# Nanobody mutants against a nitroreductase

The target is the nitroreductase of *Negativicoccus succinicivorans*.

Target sequence: MEFKEVLSLRQSTRNYRTNPVAADALENIVHAGVTAPISLSRYESYHLTVITAEGVLKKLEEEWLERGNTGNPIYDAPALIVVFGDEKVTSGLRNADTGCIVTQMHLAATALGLGSCYICGAIQQLGKDARYLNGARVPANFVPMGALAIGEPMRPLKARHKESKMTVDRL

Starting nanobody, the first template, numbered sequentially: QWQLVESGGGLVQAGGSLRLSCTASGFTVSDYRTGWYRQTAGNEREWVAFIHPSGSTLYADSVKGRFTISRDNAKNTVYLQMNSLKPEDTAVYYCAADDFELGKTSWGQGTPVTVSS

The predicted pose of the binder on its target:
């Protein structure tokens, strides 16, 4: 898929088919994430947890609901990649680096014909002690920063017309 | 417009059973996570049970083994079979459906259930 096409197709997918994401597709997406441009190339300050087990994803949904929330913050996606950052990295920098990691994975998923959605607030609200993370091998002092929900989109992705209200100046 | 209409609430003795129904219009129930919340006086709504498009089900711990959610796609209807009812199950029961693309939950008007001891 041409890169211009990837940029036109990338969108937040919130309705997924139930079929699993192929393991080789997830490996390609993870590779995009672990090679993303981050500050000082400090890849040791970040960790990815890849979740495809339905039981683990159900625990995330259950805990979200038990906390009095509505909806499902991962939109019933069959796969989730959670990004963790070392607490020693300042919060502003951790968030900026996480944005680069997740966006690069988001573009890689789109290039494979998959839907995906960047999840931030719910991942941070659930926090490091959430039950869906029981059994994960996250390094000490790492905290969840964000995630990518991934799956086959219910409908094929369509190119979007990008009429942005972001202003641009030139000097 | 999405509409959800609950029915089947009422008064029942502890240990008894009720079946709640939720008929939807404006959308297909099998395309969205659909289910039930309940609310007691002075408290926030709490989730009870959901059914996903796949048919997979999810239950709050307080109702596991006693309540069963199901759906009839031909009638565009979701059911909550409530068995072994306890006085603490007394609440107004709300049908809910999640429109994840719009980021909102649609609600029915509620059906009251009273479980007497």
């Amino acid at each position: 898929m041409e890169f211009k096409e990837v940029l036109s197709l990338r969108q937040s997918t919130r309705n997924y088919r139930t079929n699993p994401v192929a393991a080789d597709a997830l490996e390609n997406i993870v590779h995009a994430g672990v090679t993303a441009p981050i500050s000082l190339s400090r890849y040791e300050s970040y960790h990815l947890t890849v979740i495809t087990a339905e039981g683990v994803l159900k625990k995330l949904e259950e805990e979200w609901l038990e906390r009095g929330n509505t909806g499902n913050p991962i939109y019933d996606a069959p796969a989730l990649i959670v990004v963790f950052g070392d607490e020693k990295v300042t919060s502003g920098l951790r968030n900026a680096d996480t944005g680069c990691i997740v966006t690069q994975m988001h573009l890689a998923a789109t290039a494979l014909g998959l839907g995906s959605c960047y999840i931030c607030g719910a991942i941070q609200q659930l926090g490091k002690d959430a039950r869906y993370l029981n059994g994960a091998r996250v390094p000490a002092n790492f905290v969840p920063m964000g995630a990518l929900a991934i799956g086959e989109p219910m409908r094929p992705l369509k190119a979007r017309h990008k009429e942005s209200k972001m202003t641009v100046d030139r000097l | 417009q999405w509409q959800l209409v609950e029915s089947g609430g009422g008064l029942v003795q502890a240990g008894g059973s009720l079946r709640l129904s939720c008929t939807a219009s404006g959308f297909t129930v099998s395309d969205y996570r659909t289910g039930w919340y309940r609310q007691t006086a002075g408290n926030e709504r709490e989730w009870v049970a959901f059914i996903h498009p796949s048919g997979s089900t999810l239950y709050a711990d307080s109702v596991k083994g006693r309540f069963t959610i199901s759906r009839d796609n031909a009638k565009n209807t979701v059911y909550l079979q409530m068995n072994s009812l306890k006085p603490e199950d007394t609440a107004v029961y709300y049908c809910a459906a999640d429109d994840f693309e719009l980021g909102k939950t649609s609600w029915g008007q509620g059906t009251p259930v009273t479980v007497s001891s």

All structures and outcomes here are computed predictions rather than laboratory measurements.

## 1. Positions 53 and 54

With Pro53 to Gly and Ser54 to Tyr, the binder's hold is predicted to loosen sharply. The original CDR2 residues only graze target Asp76 and Thr18, respectively, yet the mutant has no reliable binding pose. Such light contacts do not explain the loss, though replacing proline with glycine may unsettle the loop.

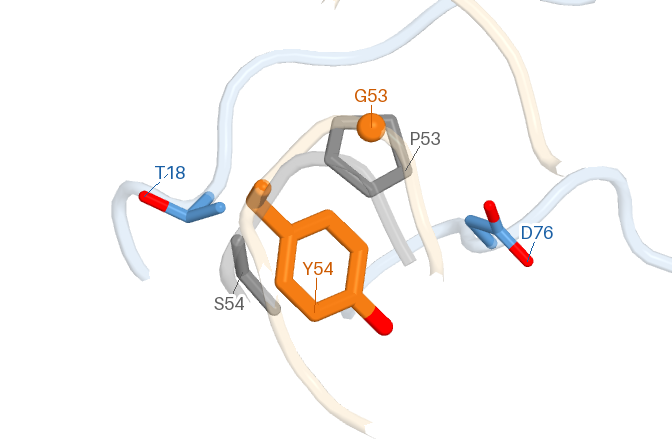
Pro53 to Gly and Ser54 to Tyr near target Thr18 and Asp76, with old side chains gray, new ones orange and target residues blue. Only one of the repeated predictions is pictured each time, with dashes for its possible hydrogen bonds; the discussion ignores those that don't recur across predictions.

## 2. Positions 33 and 100

Arg33 to Tyr and Phe100 to Leu put predicted binding far below the template's. In CDR1, Arg33 forms a salt bridge with target Glu61 and hydrogen-bonds to the target's Gly71 backbone. In CDR3, Phe100 rests against target Arg14, Gly71, Asn72 and Tyr75. The mutant cannot be placed confidently, plausibly in part because tyrosine lacks arginine's charge.

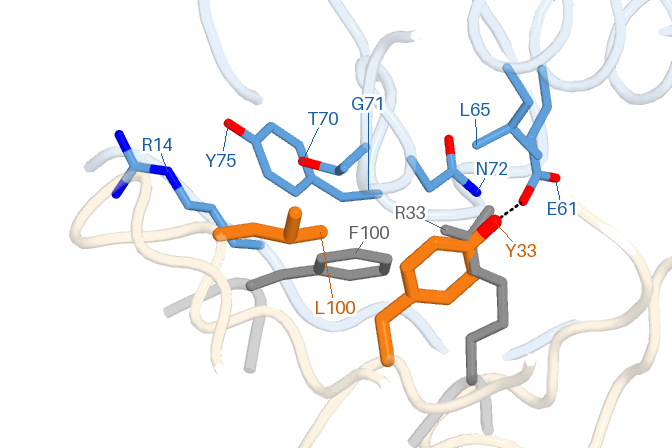
Arg33 to Tyr and Phe100 to Leu near target Arg14, Glu61, Gly71 and Tyr75.

## 3. Positions 54 and 101

Ser54 to Gln with Glu101 to Trp makes modelled binding much weaker. Ser54 lies lightly against target Thr18, and Glu101 in CDR3 skims target Arg14 and Asn15. No dependable pose emerges. Tryptophan may be too bulky here, but the contacts leave the cause open.

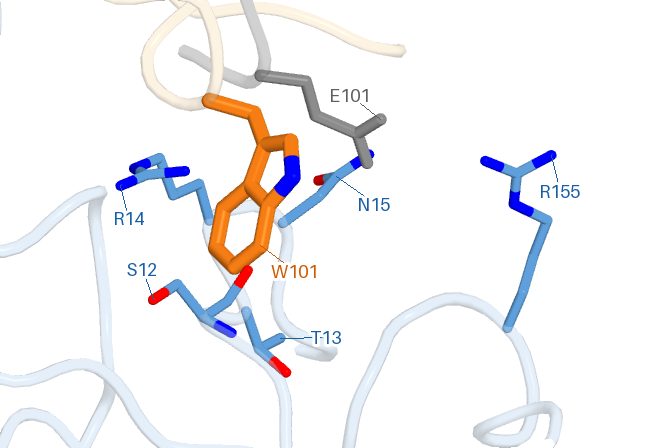
Glu101 to Trp, overlaid on the template's pose, near target Arg14, Asn15 and Arg155.

## 4. Positions 52 and 105

When His52 to Tyr and Thr105 to Asn are present, the hold is expected to loosen greatly. His52 in CDR2 hydrogen-bonds to target Glu61, whereas Thr105 in CDR3 only brushes target Thr70 and Gly71. The mutant's placement is uncertain, perhaps because the larger ring fits poorly beside the target carboxylate.

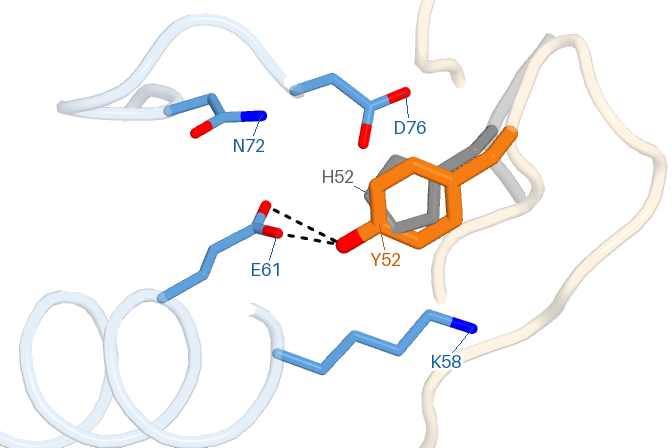
His52 to Tyr near target Lys58, Glu61, Asn72 and Asp76.

## 5. Positions 31 and 58

Asp31 to Pro and Leu58 to Gln send computed binding far down. Asp31 in CDR1 scarcely meets target Asn15, but Leu58 in CDR2 lies along the target helix at Lys58, Glu61 and Glu62. The mutant finds no convincing pose. Glutamine may suit the nonpolar stems of those side chains less well, or proline may distort CDR1.

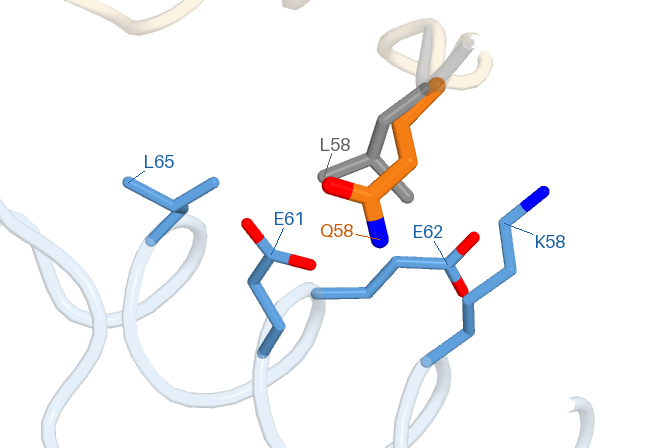
Leu58 to Gln, overlaid on the template's pose, near target Lys58, Glu61, Glu62 and Leu65.

## 6. Positions 100 and 103

Phe100 to His with Gly103 to Glu makes predicted binding stronger. His100 gives up phenylalanine's contacts with target Gly71 and Asn72, keeps those with Arg14 and Tyr75, and adds a hydrogen bond to the Arg14 backbone. Also in CDR3, Glu103 leans on target Arg14 and forms a salt bridge where glycine had no lasting contact. Either polar link could help. This mutant becomes the template.

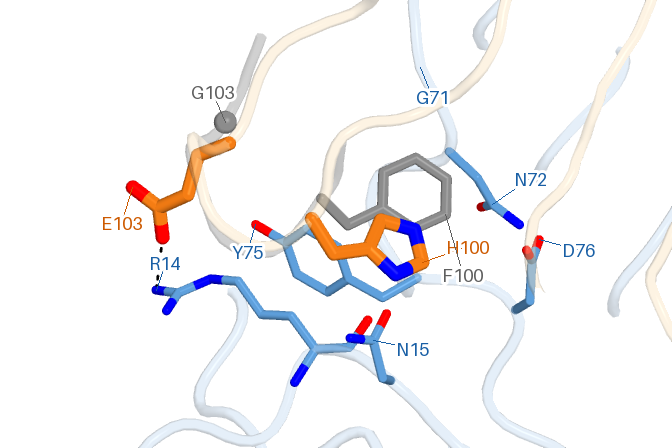
Phe100 to His and Gly103 to Glu near target Arg14, Gly71, Asn72 and Tyr75.

## 7. Positions 56 and 103

Given Ser56 to Gly and Glu103 to Gly, the hold is predicted to loosen. CDR2 loses the hydrogen bond from Ser56 to target Glu54, and CDR3 loses its salt bridge to target Arg14. Neither glycine engages the target steadily. New contacts from His52 to target Asp76 and from Leu58 to target Lys58 apparently fail to compensate.

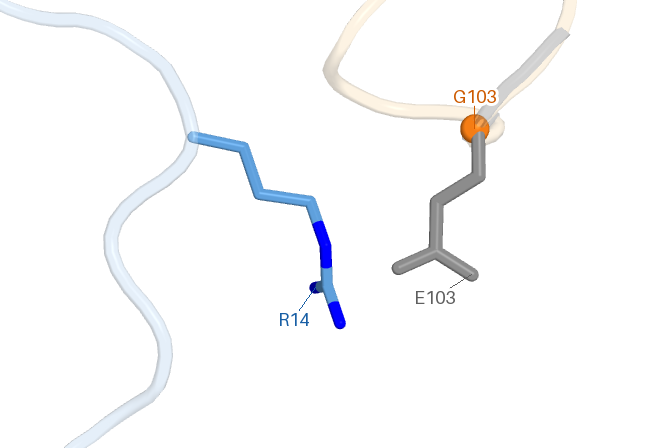
Glu103 to Gly beside target Arg14.

## 8. Positions 52 and 103

His52 to Lys and Glu103 to Arg lift modelled binding above the template's. Where histidine hydrogen-bonded to target Glu61, Lys52 forms salt bridges with both Glu61 and Asp76. Arg103 still touches target Arg14, but now opposes it with a like charge. Binder Trp47 and the Asp61 backbone gain contacts with target Glu66, as does Leu58 with target Lys58. Lysine's pairing with two acids plausibly outweighs the repulsion, although neither edit is tested alone. Both are carried forward.

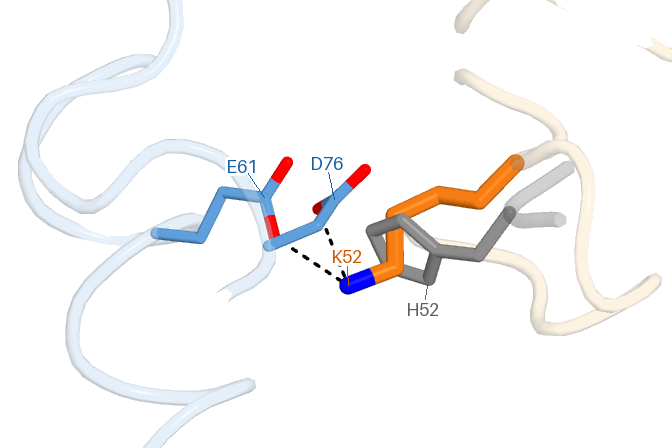
His52 to Lys beside target Glu61 and Asp76.

## 9. Positions 100 and 103

His100 to Met with Arg103 to Lys makes computed binding stronger. Histidine's contacts with target Tyr75 and the Arg14 backbone give way to methionine packing against target Gly71 and Asn72, while binder Arg33 leaves Asn72. Lys103 makes no persistent contact, ending the close approach to target Arg14. Relief of that repulsion, methionine's flexible fit, or both may contribute. The template takes both edits.

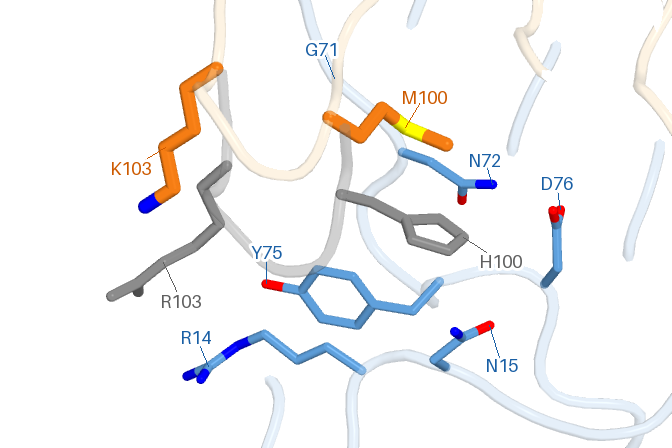
His100 to Met and Arg103 to Lys near target Arg14, Gly71, Asn72 and Tyr75.

## 10. Positions 50 and 56

With Phe50 to Leu and Ser56 to Arg, the hold is expected to loosen. Phe50 in CDR2 sits against target Leu65, which the smaller leucine hardly reaches. Arg56 turns a faint contact with target Glu54 into a salt bridge, and binder Arg33 and Tyr37 gain contacts. However, Trp47 and Leu58 leave target Glu62, and Thr57 loses its backbone hydrogen bond to target Lys58. The poorer fit along the helix seems to outweigh the gains.

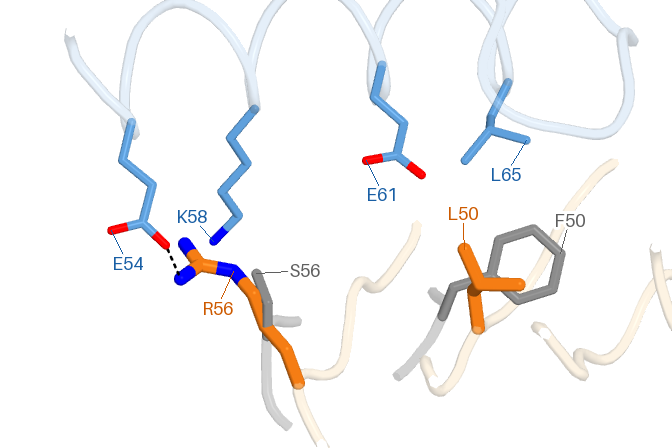
Phe50 to Leu and Ser56 to Arg near target Glu54, Lys58, Glu61 and Leu65.

## 11. Positions 52 and 100

Lys52 to Arg and Met100 to His bring predicted binding below the template's. Arg52 keeps both salt bridges and adds packing against target Asp76. His100 trades target Gly71 and Asn72 for Tyr75 and the Arg14 backbone. Binder Arg33 regains target Asn72, but Lys103 now approaches the like charge of target Arg14. The cost may lie in CDR3, though arginine's extra bulk could also matter.

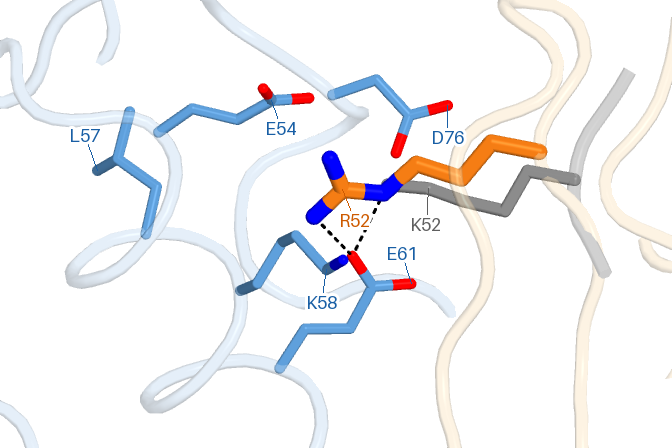
Lys52 to Arg near target Glu54, Lys58, Glu61 and Asp76.

## 12. Positions 52 and 59

Lys52 to Glu with Tyr59 to Leu makes modelled binding far weaker. In the template, Lys52 bridges target Glu61 and Asp76, and Tyr59 in CDR2 makes a backbone hydrogen bond to target Glu62. The mutant has no trustworthy pose, probably because it sets a negative charge beside two acids, though the leucine may contribute.

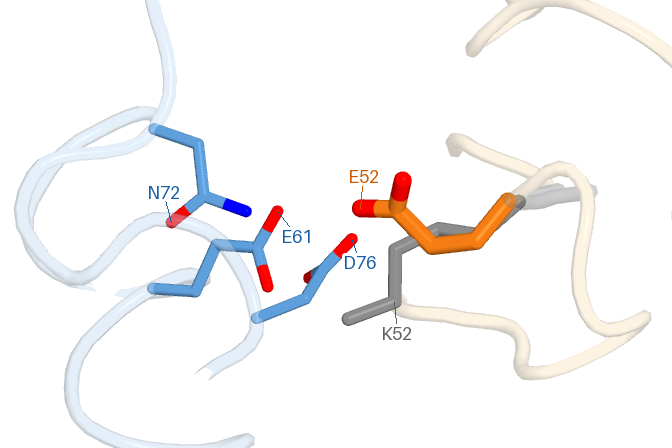
Lys52 to Glu, overlaid on the template's pose, near target Glu61, Asn72 and Asp76.

## 13. Positions 31 and 32

With Asp31 to Thr and Tyr32 to His in place, the hold is predicted to stay about the same. Neither CDR1 position contacts the target consistently before or after, which likely explains the tolerance. The template is unchanged.

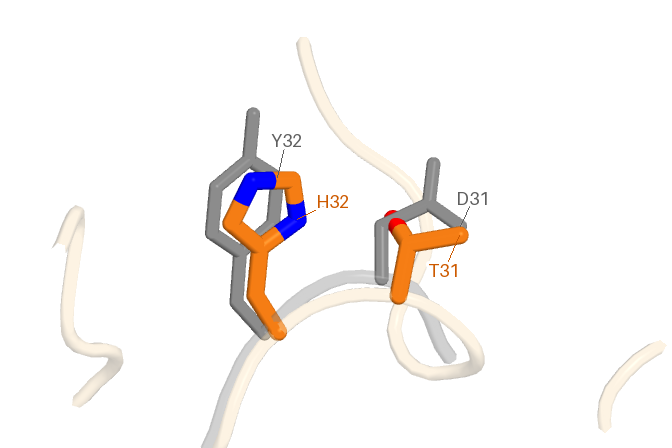
Asp31 to Thr and Tyr32 to His, with no target residue near enough to draw.

## 14. Positions 33 and 52

Arg33 to Ile and Lys52 to Ile drop computed binding far below the template's. Both original residues pair with target Glu61, and Lys52 also pairs with target Asp76. Short, nonpolar isoleucines cannot supply these salt bridges, a likely reason why the mutant lacks a well-defined pose.

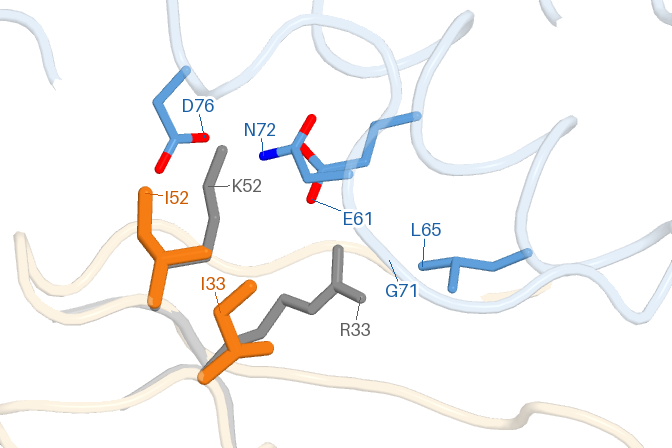
Arg33 to Ile and Lys52 to Ile, overlaid on the template's pose, near target Glu61, Leu65, Gly71 and Asp76.

## 15. Positions 31 and 33

Asp31 to Ser with Arg33 to Tyr makes predicted binding much weaker. Position 31 has no stable contact in either form. Tyr33 hydrogen-bonds to target Glu61 and Asn72 but loses arginine's salt bridge and its contacts with target Leu65 and the Gly71 backbone. Met100 also loses target Asn72. Neutral hydrogen bonds appear to be a poor substitute for arginine's network.

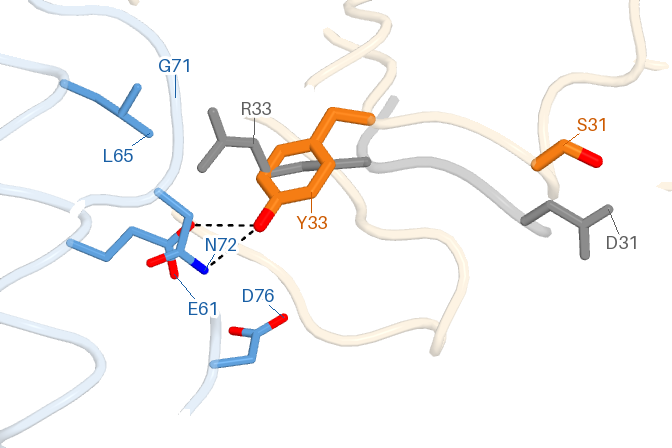
Asp31 to Ser and Arg33 to Tyr, with target Glu61, Leu65, Gly71 and Asn72.

## What the predictions favor

Mutant 9 ranks best, with predicted binding far stronger than the starting nanobody's. Its net edits are His52 to Lys, Phe100 to Met and Gly103 to Lys.

Final sequence: QWQLVESGGGLVQAGGSLRLSCTASGFTVSDYRTGWYRQTAGNEREWVAFIKPSGSTLYADSVKGRFTISRDNAKNTVYLQMNSLKPEDTAVYYCAADDMELKKTSWGQGTPVTVSS

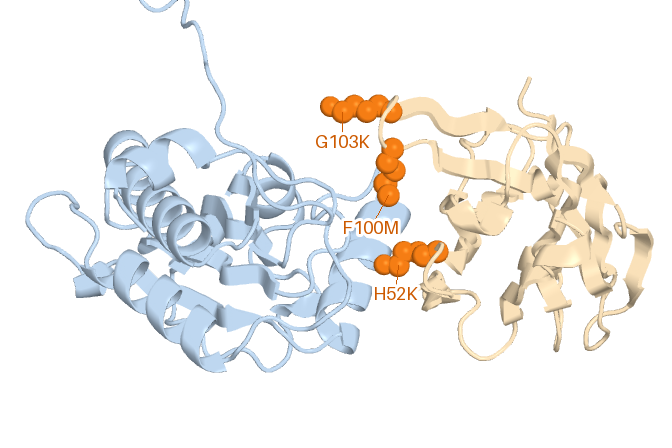
The final complex, with the target pale blue, the binder pale orange and side chains that differ from the start as orange spheres.

The predictions favor long, positive side chains facing the target's acids: Arg33 at target Glu61, and Lys52 at target Glu61 and Asp76. They also favor large hydrophobic residues, binder Trp47, Phe50 and Leu58, along the target helix from Lys58 to Glu66. Backbone hydrogen bonds from binder Thr57, Tyr59 and Asp61 support this face, as do framework salt bridges from Lys64 to target Glu62 and from Asp61 to target Arg131. In CDR3, the preferred combination is a flexible, nonpolar Met100 against target Gly71 and Asn72, with Lys103 clear of target Arg14.

Because the edits come in pairs, individual liabilities remain inferences. The predictions argue against removing the positive charges at binder positions 33 and 52, shrinking Phe50, making Leu58 polar, or changing loop shape and bulk around positions 53, 54 and 101.